Editing a nanobody against a Deferribacter DUF1844 protein

The target was a DUF1844 domain-containing protein from Deferribacter, or possibly one domain of it: MDEKSYFETLFFSLVTTFETNALIAMGKISNPVTGKLEKDLDAAKMNIDILRMIKDRTKNNLSEKEEKHLTAAITNLELNYVEELKLNGKS

The starting binder was a 115-residue nanobody: QVQLVESGGGLVQAGGSLRLSCAASGFTYYPPGEAWYRQAPGKEREWVAAIYPLLGTTKYADSVKGRFTISRDNAKNTVYLQMNSLKPEDTAVYYCYVLSVRQYWGQGTQVTVSA

Structure prediction before any mutation:
Amino acid sequence: MDEKSYFETLFFSLVTTFETNALIAMGKISNPVTGKLEKDLDAAKMNIDILRMIKDRTKNNLSEKEEKHLTAAITNLELNYVEELKLNGKS
Amino acid sequence: QVQLVESGGGLVQAGGSLRLSCAASGFTYYPPGEAWYRQAPGKEREWVAAIYPLLGTTKYADSVKGRFTISRDNAKNTVYLQMNSLKPEDTAVYYCYVLSVRQYWGQGTQVTVSA
């Protein structure tokens, strides 16, 4: 694997890691050790904010493919997060 | 098109060893987490071991600590479970699991440990 492809793989791996952490924290994916859906919306927000920070700090320095992927991930997570806030606010 | 293919199961006498492999395809990145689960007849599926590629950490269920080792080959995107000092109670179907934005399960490989 050449260096450019290797670092692209690491970028997607990093993004996917925080994306998955946020989904677990929003109860969209079960905790793999307990097997249960658990929620920690503060943890979810932190993982989403890490991705927002990465997007800001890498502005104009990502390929089109990388930028589209990161933007789509953040958009989806933000929609899920807002929905979770509404559900918790209603109970 | 994510696929997980387990191999390496079989019949072994107590005290023996086996090495399970899980070849993952369809990923263009290192998954956030990978694990092995097992299910004995009449019992619920239980977690056995996990590896977190970017964190560089591994975790084990108490029942297998010191006997089992999880590892991975990043170039092949393949996860291994080295099982030593096997006991009859380790008899189960072992499932490969990949954690990403979705959960992925293999079809399982049978491990049978005879007394």

The site combined a helical surface, running roughly from target T9 to I24, with a loop carrying target I29, S30, P32 and V33. The nanobody's CDR1 lay along the helical surface, CDR2 touched it at target S13, and CDR3 bridged helix and loop. From the binder's framework, Y37 hydrogen-bonded to the backbone of target P32, and W47 rested against target V33. Numbering is sequential along each chain and follows no antibody scheme.

All structures and binding effects here were predicted by a model, and none was measured in an experiment. In each round, a script made a pair of binder edits to the best design so far, so an outcome belonged to the pair.

Round 1 made L55F and Y97M. Binder L55, in CDR2, had no steady hold on the target, while Y97, in CDR3, lay against target P32. Predicted affinity rose, and both edits were kept. F55 reached target T17 and binder L54 gained target L14, although M97 only grazed target P32 and binder S100 lost its backbone hydrogen bond to target T20. Wider nonpolar coverage of the helix probably outweighed those losses.

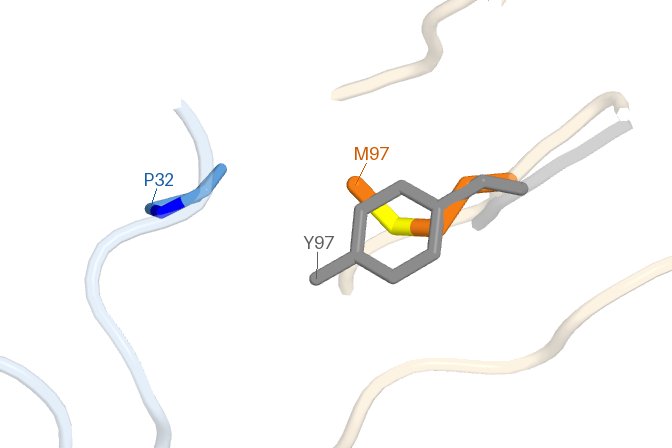
Y97M beside target P32, with the old side chain in gray, the new one in orange and the target in blue. These views use one predicted model apiece and draw its polar contacts as dashes; the description keeps to bonds found in a majority of the models.

Round 2 tried Y29F and F55M. Binder Y29, in CDR1, covered target F12, S13 and T16, and F55 met target T17. Predicted affinity fell sharply, and the pair was dropped. The variant could not be placed reliably on the target, so its contacts could not show whether the missing hydroxyl at 29 or the missing ring at 55 mattered more.

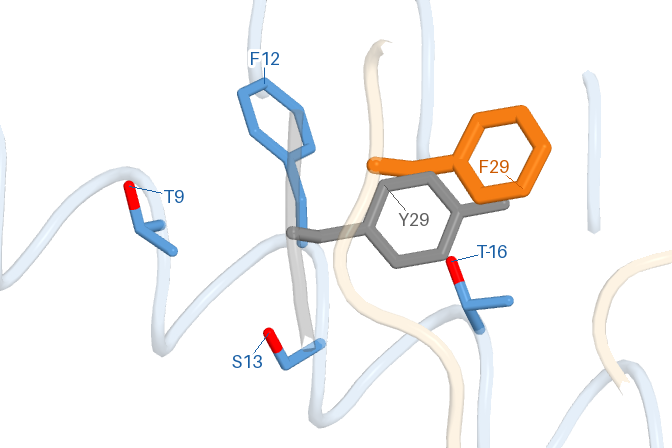
Y29F, laid onto the earlier design's pose, with target T9, F12, S13 and T16.

Round 3 combined L54P and S100L. Binder L54, in CDR2, touched target S13 and L14, while S100, in CDR3, only brushed target T16 and T20. The result was a large fall in predicted affinity, with no trustworthy bound structure. Proline restricts the backbone and may have distorted CDR2, though the bulkier leucine could also have been responsible.

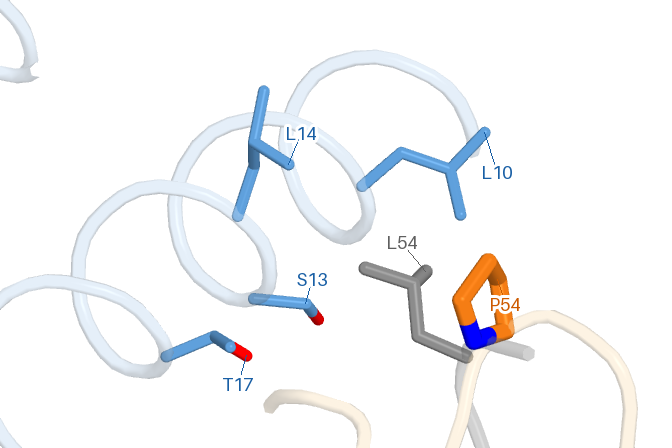
L54P, overlaid on the earlier design's pose, with target L10, S13, L14 and T17.

Round 4 made T28Y in CDR1 and R102P in CDR3. Binder T28 had only skimmed target T9, as R102 had target I29. Predicted affinity fell steeply. Y28 reached target F12, and binder M97 and L99 gained target P32, but P102 found no stable partner. Its neighbour V101 lost both its contact with target E19 and its backbone hydrogen bond to target T20, suggesting that proline had reshaped CDR3.

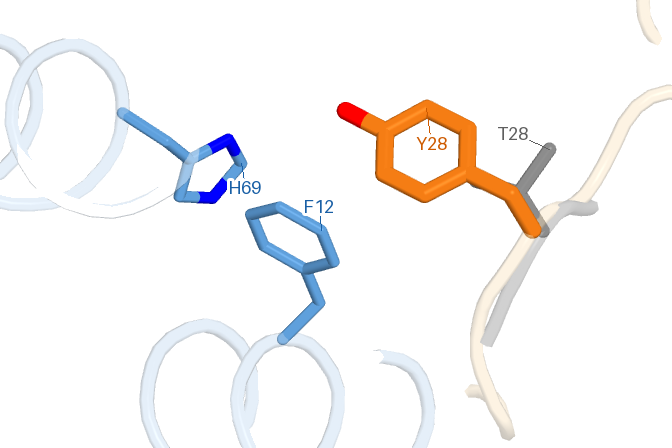
T28Y with target F12 and H69.

Round 5 paired T28I with Y30K, both in CDR1. Binder T28 sat at the margin by target T9, whereas Y30 lay against target T9 and L10 and made a backbone hydrogen bond to target S13. Predicted affinity fell far below that of the best design so far. The binding geometry was uncertain, though replacing a broad ring with a flexible, charged chain plausibly cost nonpolar packing.

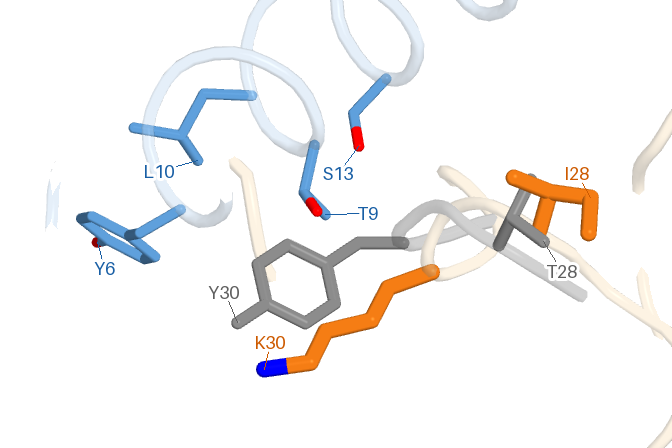
Y30K and T28I, laid onto the earlier design's pose, with target Y6, T9, L10 and S13.

Round 6 made Y30I and L99N. Binder Y30 touched target T9, L10 and S13, and L99, in CDR3, nestled against target T20 and I24. A steep fall in predicted affinity followed. I30 kept the backbone bond to target S13 but lost T9 and L10, and N99 traded its helical partners for target P32. Binder M97 gained target P32 and S100 recovered its bond to target T20, apparently too little to repay the lost hydrophobic contact.

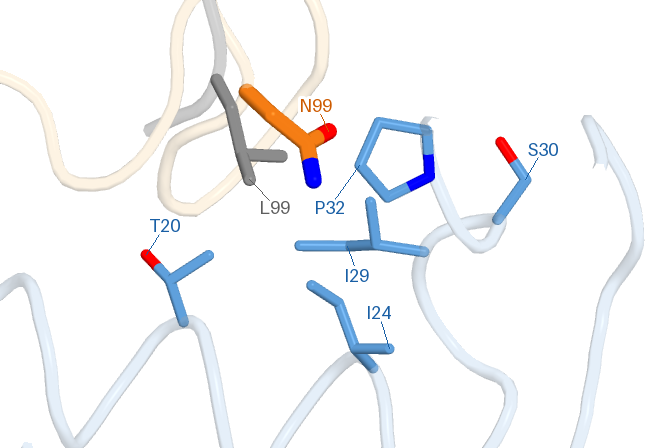
L99N with target T20, I24, I29, S30 and P32.

Round 7 introduced P32Y and G33L in CDR1. The binder's P32 sat against target T16, T17 and T20, while G33 had no lasting contact. Predicted affinity rose, making this the best design so far. Y32 spread across target T17, T20, N21 and I24 and hydrogen-bonded to N21, while L33 reached the target's own P32. Nearby, binder Y30 shifted its packing from target T9 to S13, L99 moved from target I24 to I29, and Q103 let go of target I29. The larger side chains probably filled unused space, with tyrosine suiting a patch that offered both methyl groups and a polar amide.

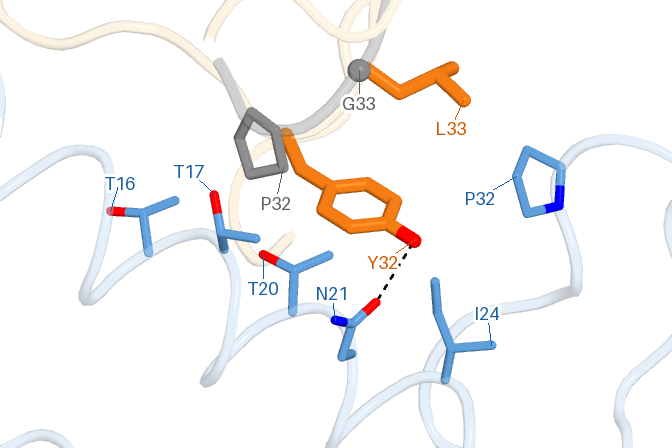
Binder edits P32Y and G33L with target T16, T17, T20, N21, I24 and P32.

Round 8 tried Y30F and L99F. Binder Y30 now rested on target L10 and S13, and L99 on target T20 and I29. Predicted affinity fell sharply. F30 retained only its backbone bond to target S13. F99 kept leucine's partners and added target P32, but binder Q103 lost its hydrogen bond to target S30. Removing the hydroxyl may have loosened position 30, while the new ring may have crowded the target loop.

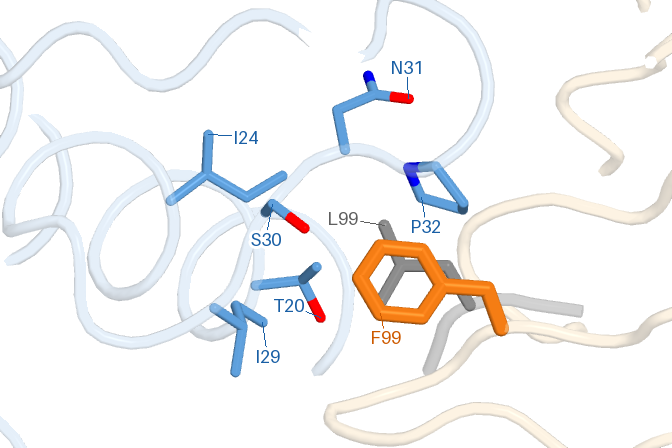
L99F with target T20, I24, I29, S30, N31 and P32.

Round 9 made Y29R and Y30K. At this stage binder Y29 touched target T9 and F12, and Y30 touched target L10 and S13. The pair brought a large fall in predicted affinity, and no dependable pose emerged. Two adjacent positive charges were presumably poor substitutes for aromatic rings against these uncharged helical residues.

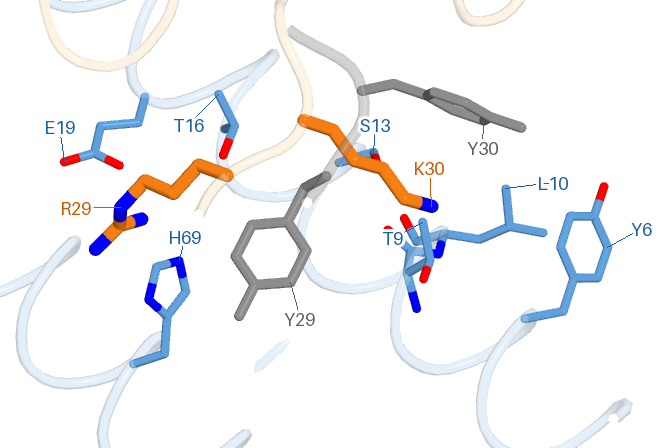
Y29R and Y30K, overlaid on the earlier design's pose, with target Y6, T9, L10, S13, T16, E19 and H69.

Round 10 combined Y29T with L99R. Binder Y29 lay against target T9 and F12, and L99 between target T20 and I29. Predicted affinity fell by a wide margin. With the complex too uncertain to interpret, the reason remained a guess: arginine would have brought a charge into a largely nonpolar spot, and threonine offered less surface than tyrosine.

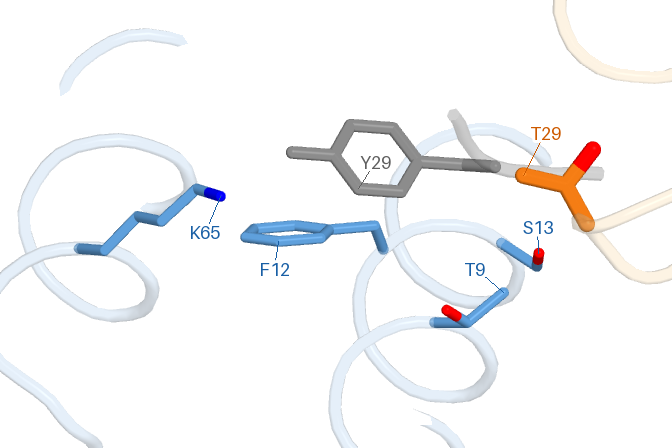
Y29T with target T9, F12, S13 and K65.

Round 11 made V101L and Q103E in CDR3. Binder V101 touched target E19 and L23 and formed a backbone hydrogen bond to target T20, while Q103 hydrogen-bonded to target S30. Predicted affinity rose, and both edits were carried forward. L101 kept the backbone bond and lay across target T16, E19 and T20, giving up L23, and binder L99 added target P32. E103 made only glancing contact with target S30. The longer leucine may have seated CDR3 well enough to offset the lost hydrogen bond, though its effect was not separated from that of the new charge.

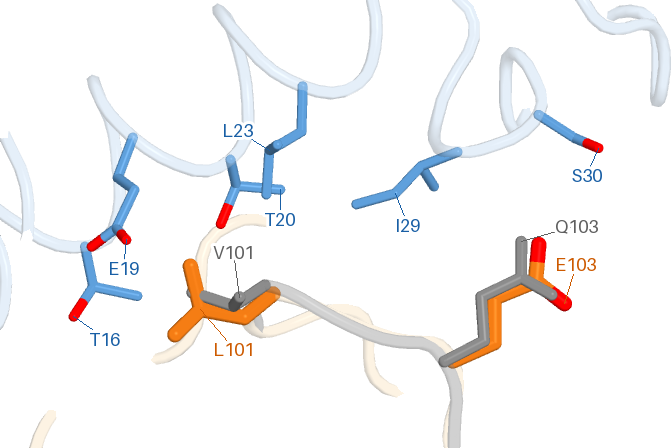
V101L and Q103E with target T16, E19, T20, L23, I29 and S30.

Round 12 tried L99Y and S100Y. Binder L99 contacted target T20, I29 and P32, while S100 lightly touched target T16 and T20. Predicted affinity fell steeply. Y99 kept the same partners and Y100 found no steady one, but binder L101 lost both its packing and its backbone bond at target T20. The two bulky rings probably pushed this stretch of CDR3 out of position.

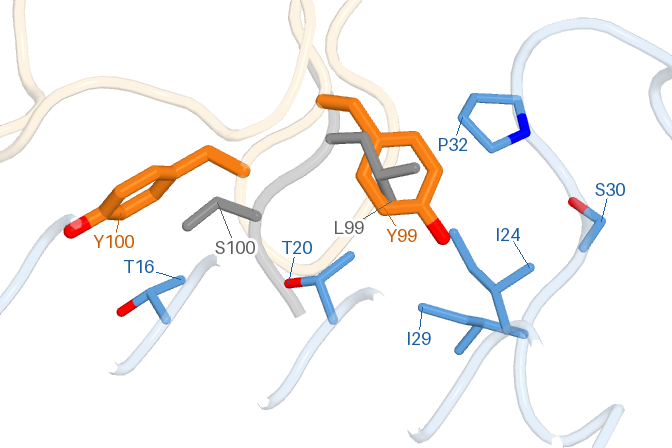
L99Y and S100Y with target T16, T20, I24, I29, S30 and P32.

Round 13 paired Y29K with L33I. Binder Y29 now met target F12 and S13, and L33 met target P32. There was a large fall in predicted affinity. Yet K29 kept both partners and added target T16, and I33 still touched target P32. The contacts did not explain the loss, a reminder that touching the same residues need not mean fitting them equally well.

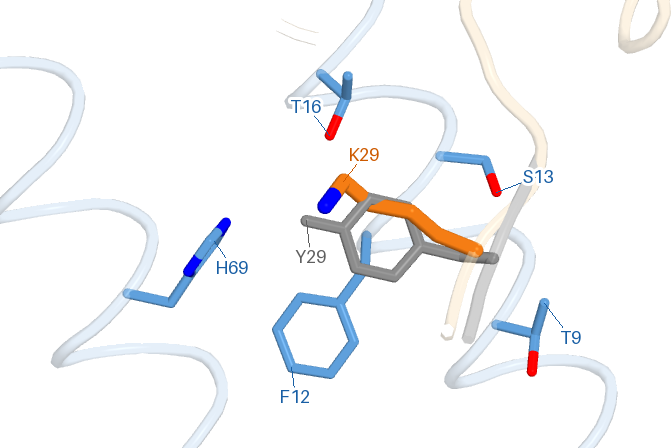
Y29K with target T9, F12, S13, T16 and H69.

Round 14 made T28D and Y29F. Binder T28 grazed target T9, and Y29 rested on target F12 and S13. Predicted affinity fell sharply. D28 stayed marginal, while F29 covered target F12, S13 and T16, so no lost contact accounted for the result. The added negative charge or the missing hydroxyl might have carried the cost.

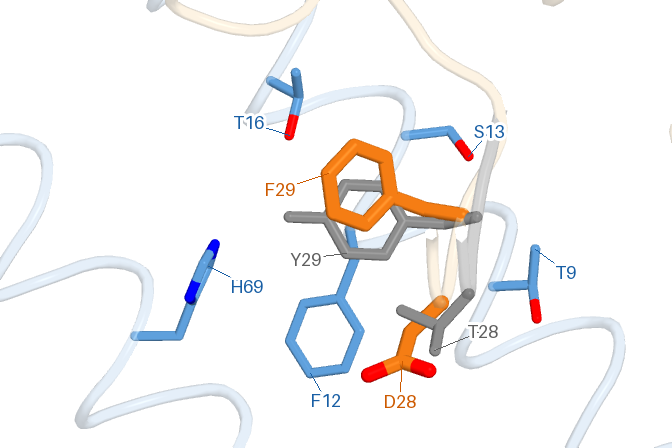
Y29F and T28D with target T9, F12, S13, T16 and H69.

Round 15 combined Y29G and Y30F. Binder Y29 touched target F12 and S13, and Y30 touched target L10 and S13. Predicted affinity fell, though less severely than in the preceding round. G29 only skimmed target T9 and S13. F30 held its packing and backbone bond at target S13 but lost L10, and binder L101 lost target T16. Thinner coverage of the helix was the likely cause, but it did not explain why a pair containing glycine fared better than pairs with larger replacements at 29.

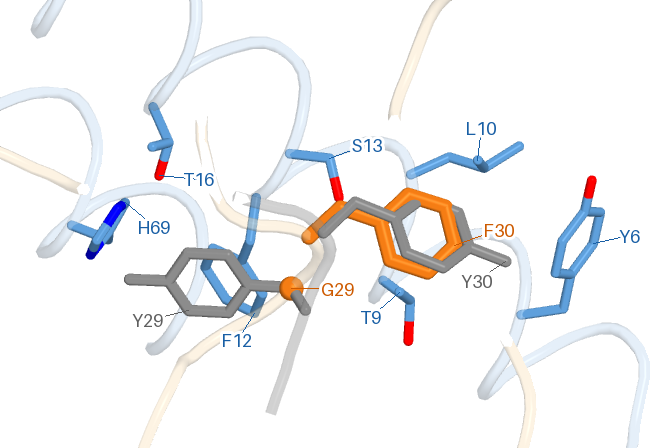
Y30F and Y29G with target Y6, T9, L10, F12, S13, T16 and H69.

Round 16 tried Y29D and L99Y. Binder Y29 lay on target F12 and S13, and L99 on target T20, I29 and P32. Predicted affinity fell a long way. D29 retained both partners, but Y99 lost target P32, binder F55 lost target T17, and L101 lost target T16 and its backbone bond to T20. That bond had now vanished in both variants carrying Y99, hinting that tyrosine there displaced the neighbouring backbone.

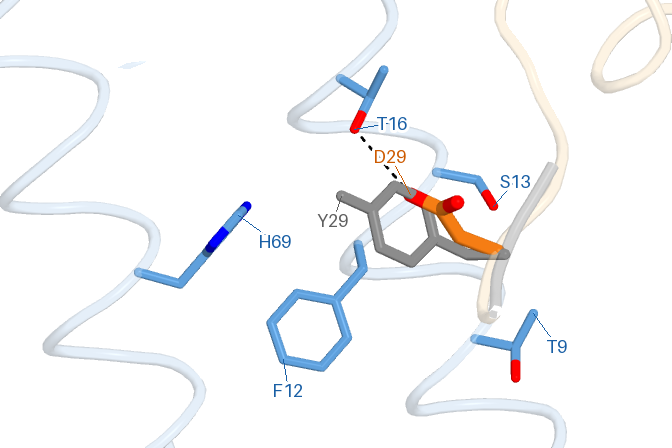
Y29D with target T9, F12, S13, T16 and H69.

Round 17 made Y32N and S100A. Binder Y32 spanned target T17, T20, N21 and I24, with a hydrogen bond to N21, and S100 brushed target T16 and T20. Predicted affinity fell steeply. N32 still touched target T17 and T20 and hydrogen-bonded to N21, but no longer packed against N21 or I24. A100 remained peripheral, while binder L99 lost target P32 and L101 lost its packing against target T20. The hydrogen bond alone was apparently no substitute for the ring's broad surface.

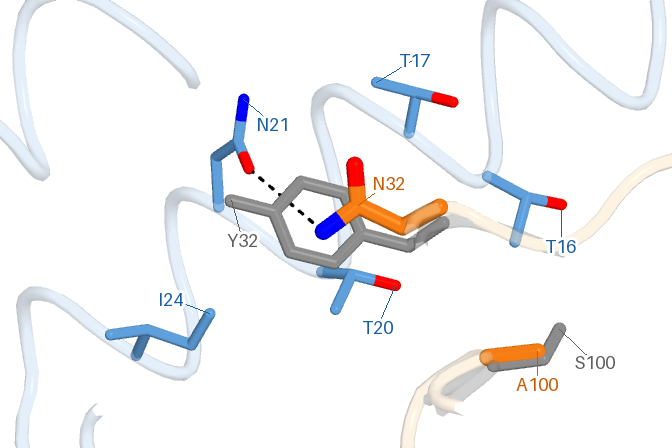
Y32N and S100A with target T16, T17, T20, N21 and I24.

The best design overall came from round 11 and carried L55F, Y97M, P32Y, G33L, V101L and Q103E. Its predicted affinity was far above that of the start, and its interface was modelled with confidence. Its sequence was: QVQLVESGGGLVQAGGSLRLSCAASGFTYYPYLEAWYRQAPGKEREWVAAIYPLFGTTKYADSVKGRFTISRDNAKNTVYLQMNSLKPEDTAVYYCMVLSLREYWGQGTQVTVSA

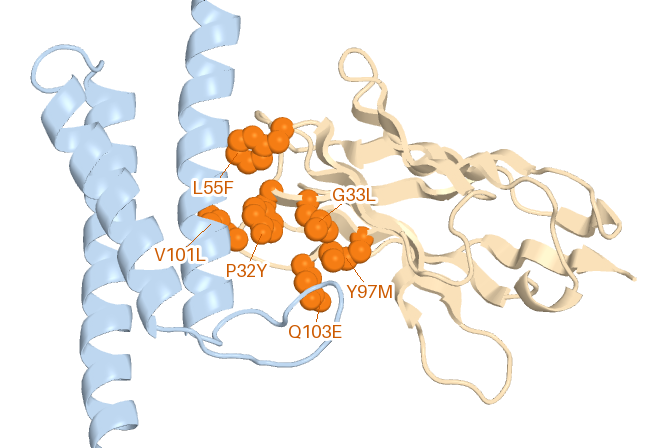
The whole final complex, with the target in pale blue, the binder in pale orange and the side chains that differ from the start as orange spheres.

The predictions favored a binder that covered the target helix with aromatic and aliphatic side chains. That meant binder Y29 against target F12 and S13, Y30 against target L10 and S13, and Y32 reaching from target T17 to I24 with a hydrogen bond to N21. Binder L54 and F55 extended the cover to target L14 and T17, and L101 lay over target T16, E19 and T20 with its backbone bonded to T20. At the target loop, the favored arrangement had binder L33 and L99 against target P32, supported by framework Y37 and W47. Binder M97 and E103 came with successful pairs but made little contact.

The predictions disfavored every pair that replaced binder Y29 or Y30, even with phenylalanine, and every pair that put a polar, charged or aromatic residue in place of L99. They also went against pairs that shrank Y32, enlarged S100, or placed proline at binder position 54 or 102. None of these edits was tested alone, but together they pointed toward adding nonpolar surface where there was room, while preserving the CDR1 tyrosines and the CDR3 backbone's hold on target T20.